# Reading an antibody interface on FliT

The target is the flagellar protein FliT from Psychromonas, and the sequence used here may be one domain of it. The site of interest is a largely helical surface in the first half of that sequence. The binder is an antibody Fv.

Target sequence: MNNIKAKLEQIFEFEKELNILLDEEDYESFKQQQDLFAAQLKDFLKKYSQAELNEEITQLKRLDDLVEKLRERADIDAKKLKAQSLKMQRNKSKINAYK

Starting binder: VH: EVQLVESGGGLVQPGGSLRLSCAASGFNFGVYSMNWVRQAPGKGLEWVGEIQRRLDGYTTHYAESVKGRFTISRDDSKNSLYLQMNSLKTEDTAVYYCARAVQDSNPRGYIYRYFDPWGQGTTVTVSS VL: DIVMTQTPLSLSVTPGQPASISCKSSQSLVDSDGVTHLNWVLQKPGQSPQRLIYEVSNRFSGVPDRFSGSGSGTDFTLKISRVEAEDVGVYYCMQTLDGYTFGQGTKLEIK

The two are predicted to dock like this:
């Protein structure tokens, strides 16, 4: 069994879990787990030789694409949360104006 | 608030069994590894075992002193951690704590670990 | 298994005086990335354990700066520059490199 393939599969599963946290709108957990994911990816890239990594280059390119899409998704969700917060502030101001 | 609450402690005879529970609230239980730590009366802390998160395969590890007698499990849908204790001995008398293991990154981007929070503990007494 | 040994096991200190606790591991706690996996944990009387210091010397939020950790490899020290009444309790070093192991604990009392 190839240890690099098993570890790479764990990293893909972690990326899927980060998307689930965004699906659930659990942004506090997402931020903490995203920092951990970045640290685990860094550790993976340091642990294996360039030759071992090159053998998995197609999957590494796929992972890079998934990570970029995840980052873009997170940026969109953060903007939606900011817009929702401003709308709630405006509604509170309207209620207070009737008093 | 982030909270862990143990329950199920009590008095049991040697050779008996007991099941402890740990209820989690205020955080996403499923993304953390969980641990049991015990403290015999007047003694120090002793790690009992862990169960890893779903992503890491729910893998369990045990201290040699309890291996084969204790089983750790979790139910993420109930935010609950369990310790099944079988073939209990008088030396198992202790306060049992559950603790959340946090894996985090330092400013250099490397992983470190700590326990936070700890529960209040539940007392197990194994006595004739 | 990594064995953690603390000295002293008990310490009585006059308020305002310094305290020092030694912790030794049976093997190096430094991983291949240079992280030293040594934490300190405090258990105040009648309370559950609580986090104090991670990665040898880093205080968690809310820990007073009179607490400091130092050391390398296998030899570690926790110091309290001026002991206060609220510092009473049992201090544990904890390795997190390979599983988890606590030292025996050091009970700090006010003289």
């Amino acid at each position: 069994m190839n240890n690099i393939k098993a570890k790479l599969e764990q990293i893909f599963e972690f990326e899927k879990e980060l998307n689930i946290l965004l699906d659930e709108e659990d942004y506090e957990s997402f931020k903490q787990q995203q920092d951990l994911f970045a640290a685990q990816l860094k550790d993976f890239l340091k642990k294996y030789s360039q030759a071992e990594l090159n053998e998995e280059i197609t999957q590494l390119k796929r992972l890079d694409d998934l990570v970029e899409k995840l980052r873009e998704r997170a940026d969109i969700d953060a903007k939606k949360l900011k817009a929702q917060s401003l709308k709630m502030q405006r509604n509170k101001s309207k209620i207070n104006a009737y008093k | 608030e982030v909270q862990l609450v143990e329950s199920g402690g009590g008095l049991v005879q040697p050779g008996g069994s007991l099941r402890l529970s740990c209820a989690a609230s205020g955080f996403n239980f499923g993304v953390y590894s969980m641990n049991w730590v015990r403290q015999a009366p007047g003694k120090g802390l002793e790690w009992v075992g862990e169960i890893q998160r779903r992503l890491d395969g729910y893998t369990t590890h045990y201290a040699e002193s309890v291996k084969g007698r204790f089983t750790i499990s979790r139910d993420d849908s109930k935010n609950s951690l369990y310790l099944q204790m079988n073939s209990l001995k008088t030396e198992d008398t202790a306060v049992y704590y559950c603790a959340r293991a946090v894996q985090d990154s330092n400013p250099r981007g490397y992983i470190y670990r700590y326990f936070d929070p700890w529960g209040q503990g539940t007392t197990v007494t194994v006595s004739s | 298994d990594i064995v953690m040994t603390q000295t002293p096991l008990s310490l009585s200190v006059t308020p305002g005086q310094p305290a020092s606790i030694s912790c030794k591991s049976s093997q190096s706690l430094v991983d291949s990335d240079g992280v030293t996996h040594l934490n300190w944990v405090l258990q105040k009387p009648g309370q559950s354990p609580q986090r104090l210091i991670y990665e040898v010397s880093n205080r968690f939020s809310g820990v007073p700066d009179r607490f400091s950790g130092s050391g390398s490899g296998t030899d570690f020290t926790l110091k309290i520059s001026r002991v206060e009444a609220e510092d009473v309790g049992v201090y544990y070093c904890m390795q997190t490199l390979d599983g988890y192991t606590f030292g025996q604990g050091t009970k700090l009392e006010i003289k």

The site spans helical residues from Q10 to E24 and from S29 to K46, with D26 in the loop between. Target residues have no prefix, while H: and L: mark the binder's heavy and light chains, each numbered sequentially.

Every structure and binding outcome here is a computer prediction, not a measurement. Each variant is compared with its parent, the best design so far. The starting binder has no reliable placement on FliT.

## 1. H:31 and H:108

What happens with V to G at position H:31 in CDR-H1 and R to K at position H:108 in CDR-H3?

The variant scores below the parent and is dropped. Glycine removes a hydrophobic side chain and lysine preserves a positive charge, but neither design docks reliably enough for contacts to explain the result.

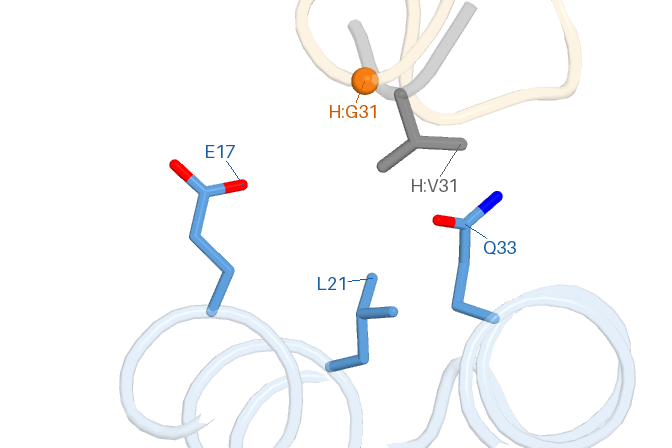
V to G at H:31, with the old side chain gray, the new residue orange and target E17, L21 and Q33 blue. Throughout, dashed lines are the polar contacts of just the one model drawn; the text goes by what most predictions agree on, which may be fewer bonds.

## 2. H:32 and H:109

How does Y to R at position H:32 fare alongside G to S at position H:109?

This pair scores below the parent. CDR-H1 trades a ring for a charge and CDR-H3 loses a flexible glycine, but the placement remains too uncertain to interpret.

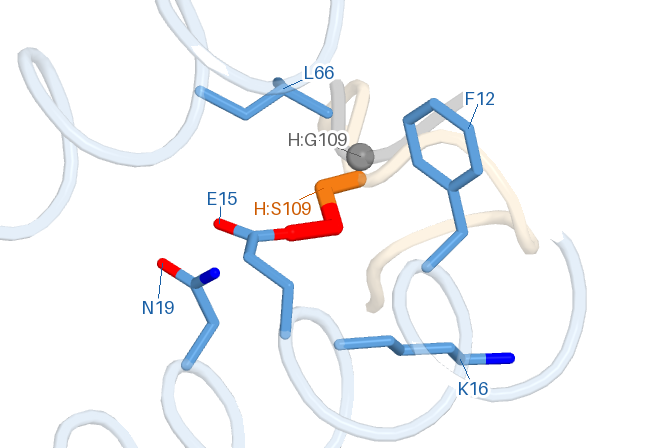
G to S at H:109 near target E15, K16 and N19, with the parent laid onto the variant's pose.

## 3. H:111

What does I to T at position H:111 do alone?

It scores below the parent, so the starting design stays. This CDR-H3 position may prefer a larger, more hydrophobic side chain, though no dependable contacts confirm that here.

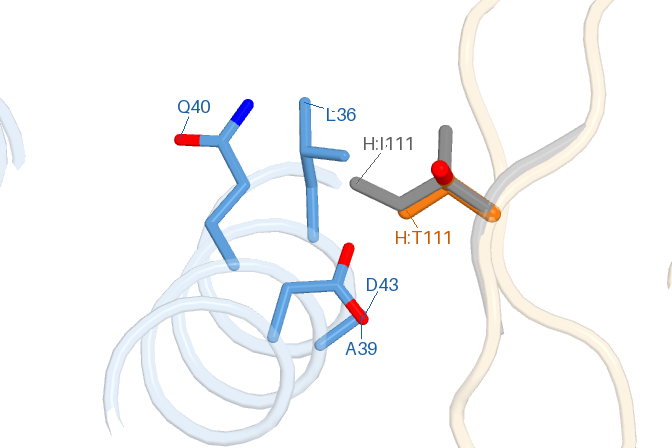
I to T at H:111, with target L36, A39, Q40 and D43.

## 4. H:30

What follows from G to R at position H:30?

The variant scores far above the parent and replaces it. The binder now has a well-defined pose, in which this CDR-H1 arginine forms salt bridges with E17 and E24. Glycine has no side chain to offer these acids, whereas a long, positive one plausibly anchors the loop between them.

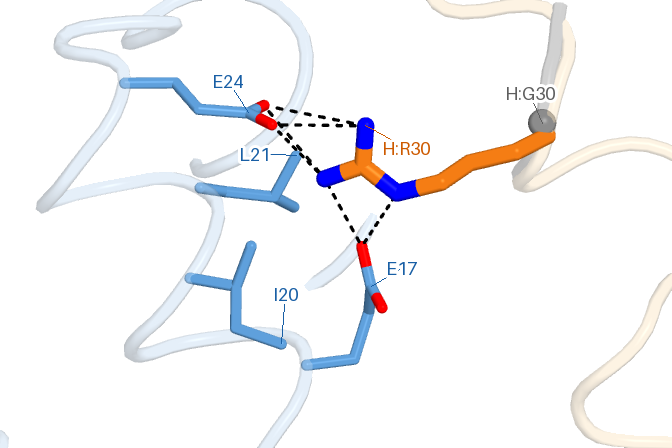
G to R at H:30, with target E17, I20, L21 and E24.

## 5. H:28 and H:30

What about N to H at position H:28 with R to Y at position H:30?

Together they score far below the parent. H:N28 hydrogen-bonds to D26 in the parent and H:R30 pairs with E17 and E24, but the variant has no reliable pose. Losing the positive charge is a likely cause, although histidine may contribute.

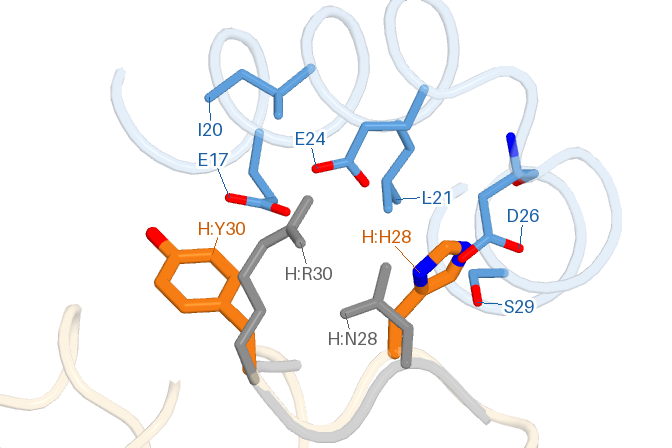
N to H at H:28 and R to Y at H:30, laid onto the parent's pose near target E17, E24 and D26.

## 6. H:30 and H:110

How do R to K at position H:30 and Y to W at position H:110 compare with the parent?

They score below it. Lysine keeps the salt bridges to E17 and E24, and tryptophan rests against K42 where tyrosine only grazes K42 and K46. However, H:V31 loses its packing on E17. Arginine's broader charged group may position CDR-H1 better, but the mutations cannot be separated.

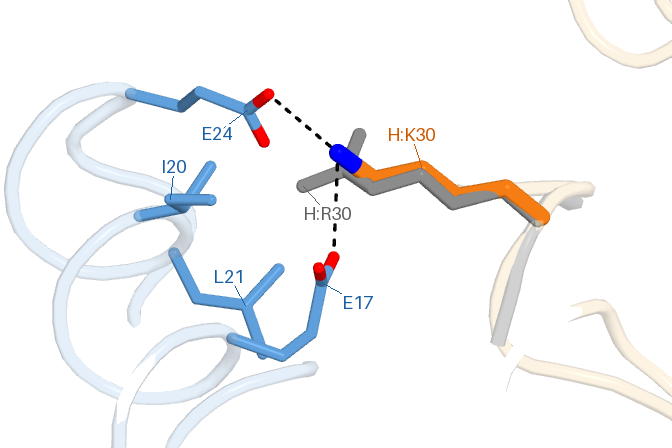
R to K at H:30, with target E17, I20, L21 and E24.

## 7. H:30 and H:109

What comes of R to E at position H:30 plus G to D at position H:109?

The result scores far below the parent, and its placement becomes uncertain. Glutamate would face E17 and E24 with their own charge, suggesting repulsion. Aspartate also adds bulk and charge where glycine lightly touches A39 and K42.

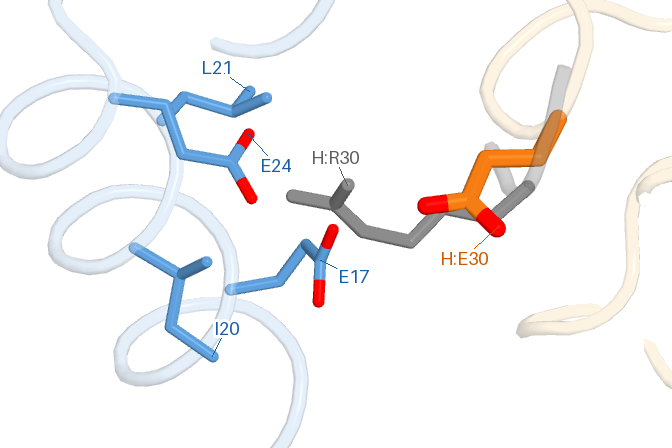
R to E at H:30, with target E17, I20, L21 and E24.

## 8. H:55 and H:56

In CDR-H2, what is the effect of L to V at position H:55 and D to E at position H:56?

The variant scores above the parent, and both mutations carry forward. Valine covers E13, F14 and E17 as leucine does, while the longer glutamate just reaches Q10 and Q40, where aspartate makes no lasting contact. Elsewhere, H:V31 gains packing on L21 and H:I111 on Q40, so the pair may let the binder sit more snugly.

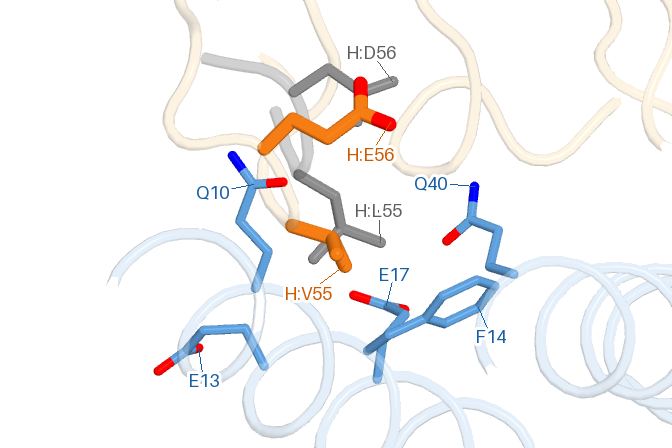
L to V at H:55 and D to E at H:56, with target Q10, E13, F14, E17 and Q40.

## 9. H:54

Does R to K at position H:54 change the ranking?

It scores below the parent. Arginine forms a salt bridge with E17, whereas lysine finds no stable partner, and H:V31 slips off L21. Since the charge is unchanged, arginine's reach and hydrogen-bonding geometry probably matter.

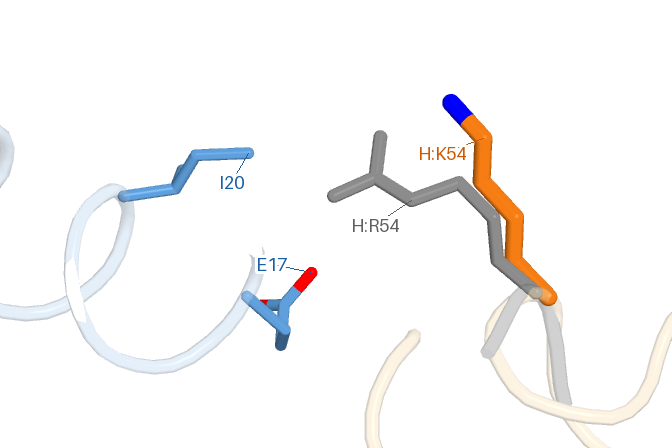
R to K at H:54, with target E17 and I20.

## 10. H:54 and H:56

What if R to Q at position H:54 accompanies E to R at position H:56?

This variant scores far below the parent and cannot be placed with confidence. It removes the charge that pairs with E17 and reverses the one near Q10 and Q40. An arginine elsewhere in the loop apparently cannot stand in for H:R54.

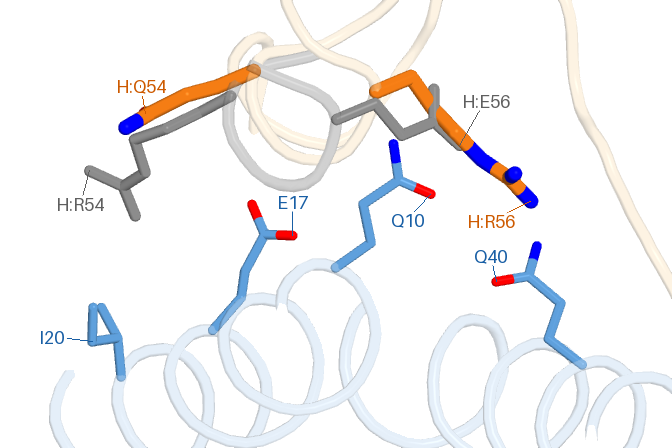
R to Q at H:54 and E to R at H:56, with target Q10, E17, I20 and Q40.

## 11. H:53

How does the design respond to R to Y at position H:53?

It scores below the parent. Tyrosine keeps the hydrogen bond to Q33 but packs there instead of on F14. New contacts link H:V31 to Q33, H:Y32 to Q32 and H:R54 to E13, while H:R108 and H:Y110 lose theirs with K42 and H:I111 leaves Q40. The ring may shift the binder at the expense of CDR-H3.

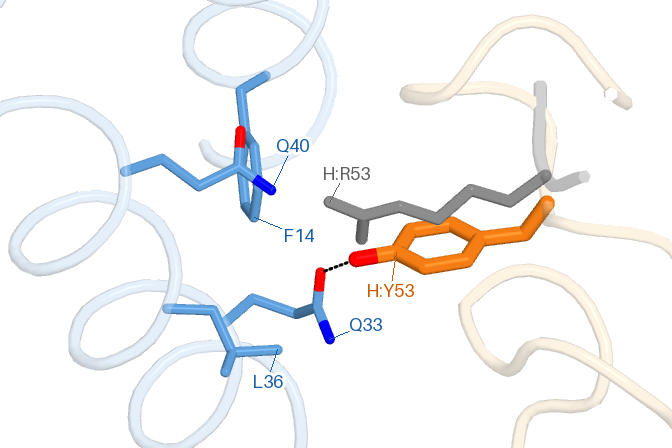
R to Y at H:53, with target F14, Q33, L36 and Q40.

## 12. H:53, H:56 and L:33

What results from R to I at position H:53, E to T at position H:56 and D to E at position L:33?

The combination scores far below the parent. Isoleucine gives up the F14 packing and Q33 hydrogen bond, and threonine makes only glancing contacts. In CDR-L1, the salt bridge moves from K46 to K42. CDR-H1 gains contacts, but CDR-H3 loses its hold on K42 and the packing of H:Q103 on L36, which may outweigh those gains.

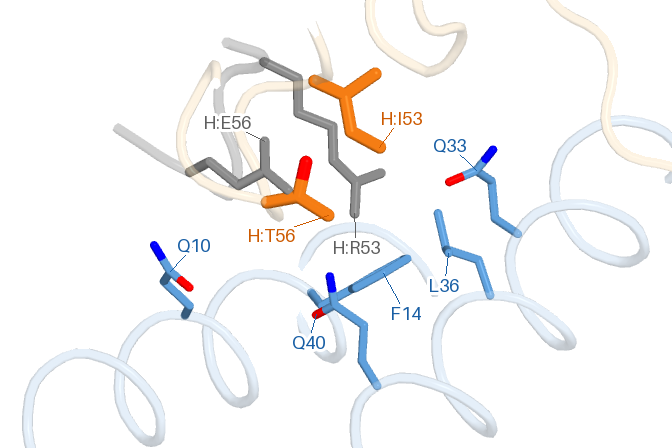
R to I at H:53 and E to T at H:56, with target Q10, F14, Q33, L36 and Q40.

## 13. H:30, H:31 and L:33

Where do R to Y at position H:30, V to D at position H:31 and D to Y at position L:33 leave the design?

It scores far below the parent, with no dependable pose. The tyrosines cannot reproduce the salt bridges to E17, E24 and K46, and aspartate puts an acid where valine lies against E17, L21 and Q33. Any of these could contribute.

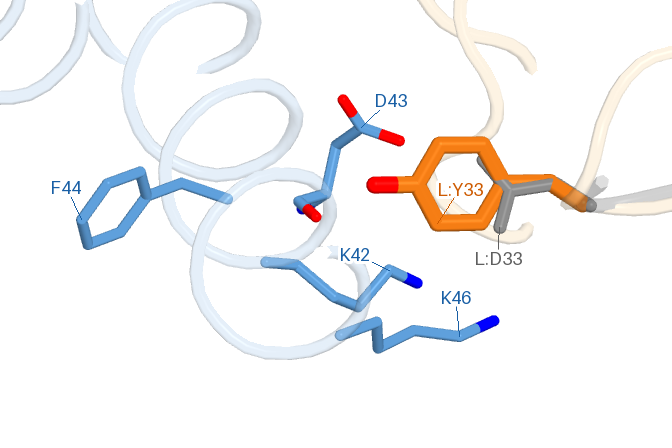
D to Y at L:33, laid onto the parent's pose near target K42, D43 and K46.

## 14. H:56

What does E to H at position H:56 bring?

The variant scores below the parent. Histidine packs against Q10, while glutamate merely brushes Q10 and Q40. The contacts do not explain the drop, a reminder that closer contact need not improve predicted binding.

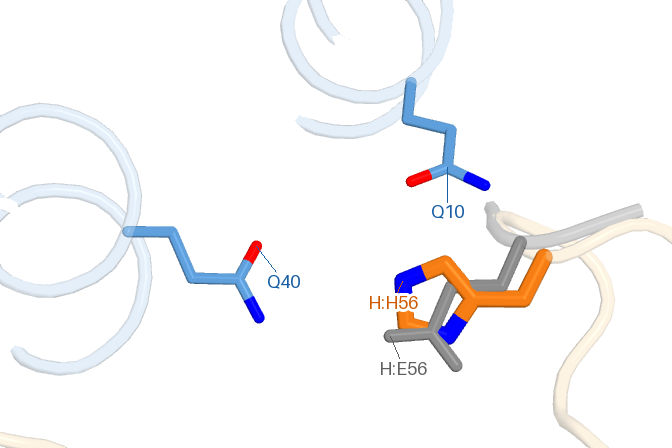
E to H at H:56, with target Q10 and Q40.

## 15. H:31, H:53 and H:105

How do V to L at position H:31, R to N at position H:53 and S to V at position H:105 fare together?

They score above the parent, and all are kept. Leucine retains the packing on E17, L21 and Q33, while asparagine gives up the contacts with F14 and Q33. Valine settles against D35, L36 and A39, where serine only skims D35 and A39. H:R54 also gains a salt bridge to E13, and H:G109 a backbone hydrogen bond with K42. Added hydrophobic packing is a plausible reason, but no mutation is tested alone.

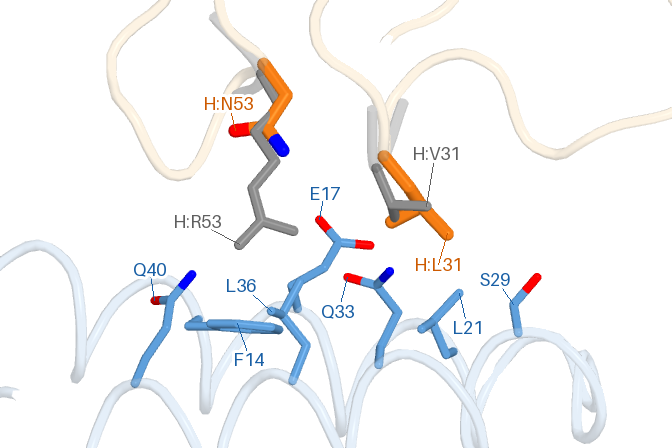
V to L at H:31 and R to N at H:53, with target F14, E17, L21 and Q33.

## 16. H:30, H:31 and H:55

What happens with R to K at position H:30, L to Y at position H:31 and V to L at position H:55?

This set scores far below the parent. Lysine bridges to E24 but loses E17, which now hydrogen-bonds to the tyrosine. H:31 and H:55 keep their packing partners, yet H:I111 loses Q40. The extra bulk around E17 and the missing salt bridge may both count against it.

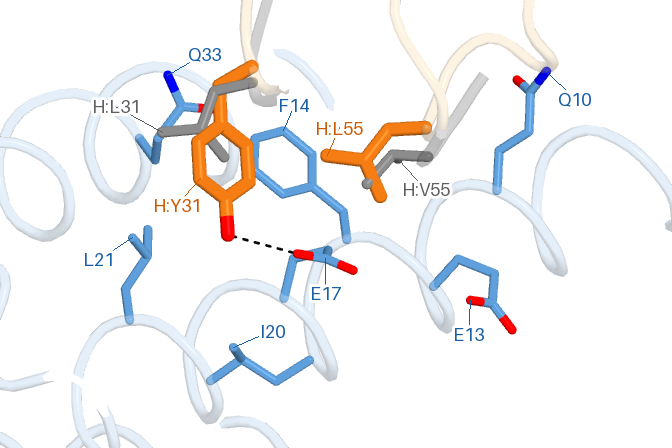
L to Y at H:31 and V to L at H:55, with target E13, F14, E17, L21 and Q33.

## 17. H:55, H:103 and H:111

What is the effect of V to Q at position H:55, Q to M at position H:103 and I to V at position H:111?

The variant scores below the parent. H:Q55 hydrogen-bonds to the backbone of Q10 but stops packing on E17. H:M103 stays on L36 and adds a backbone hydrogen bond with Q32. The shorter H:V111 keeps L36 but loses A39 and Q40, and H:G109 releases K42. The new hydrogen bonds seem not to repay these losses.

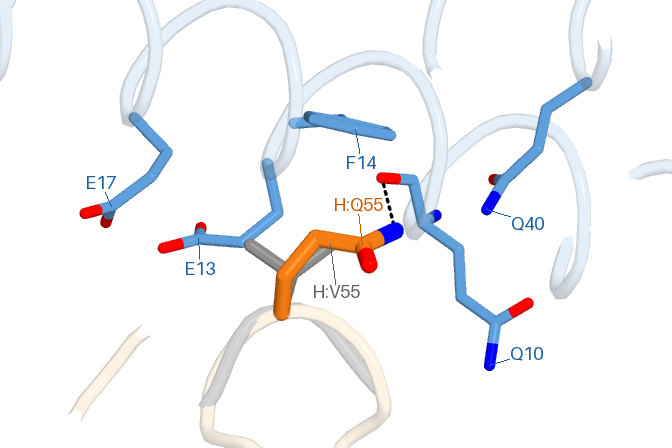
V to Q at H:55, with target Q10, E13, F14 and E17.

## 18. H:30 and H:31

How does R to E at position H:30 fare with L to T at position H:31?

The pair scores far below the parent and lacks a trustworthy pose. Glutamate is probably repelled where arginine pairs with E17 and E24, and threonine offers less nonpolar surface where leucine meets E17, L21 and Q33.

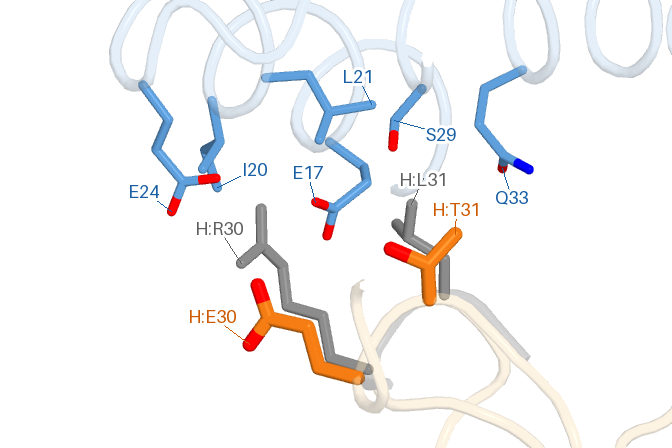
R to E at H:30 and L to T at H:31, laid onto the parent's pose near target E17, L21, E24 and Q33.

## What FliT asks of a binder

The best design is variant 15, which scores far above the start and has a confidently predicted interface. It carries H:R30 from variant 4, H:V55 and H:E56 from variant 8, and its own H:L31, H:N53 and H:V105.

Final binder: VH: EVQLVESGGGLVQPGGSLRLSCAASGFNFRLYSMNWVRQAPGKGLEWVGEIQNRVEGYTTHYAESVKGRFTISRDDSKNSLYLQMNSLKTEDTAVYYCARAVQDVNPRGYIYRYFDPWGQGTTVTVSS VL: DIVMTQTPLSLSVTPGQPASISCKSSQSLVDSDGVTHLNWVLQKPGQSPQRLIYEVSNRFSGVPDRFSGSGSGTDFTLKISRVEAEDVGVYYCMQTLDGYTFGQGTKLEIK

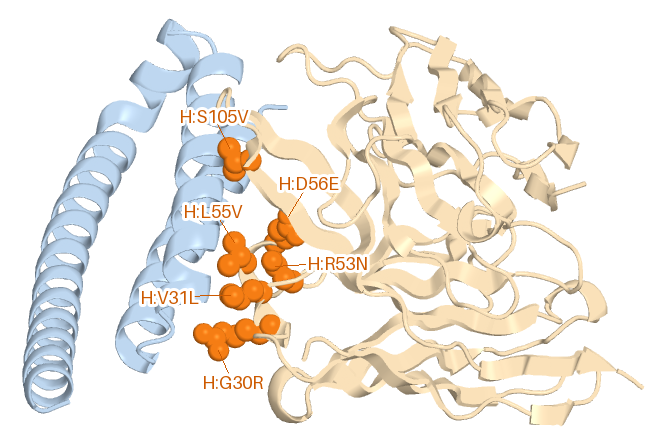
The final complex, with the target pale blue, the binder pale orange and side chains that differ from the start as orange spheres.

The predictions favor arginines facing the target's glutamates: H:R30 for E17 and E24, and H:R54 for E13 and E17. Single mutations support both, as they do isoleucine at H:111, which covers L36, A39 and Q40. With less direct evidence, they favor aliphatic side chains at other packing positions: leucine at H:31 against L21, valine at H:55 against F14 and valine at H:105 against L36 and A39.

Around the edges, the preferred design links H:N28 to D26 and L:D33 to K46, although that aspartate also lies near the like-charged D43. It holds K42 through backbone hydrogen bonds from H:R108 and H:G109 and packing from H:Y110, and it keeps glutamate at H:56.

The predictions argue against acidic or aromatic residues at H:30, treating lysine as equivalent to arginine, shrinking H:111, and mutations at H:53 that gain contacts elsewhere while loosening CDR-H3 from K42.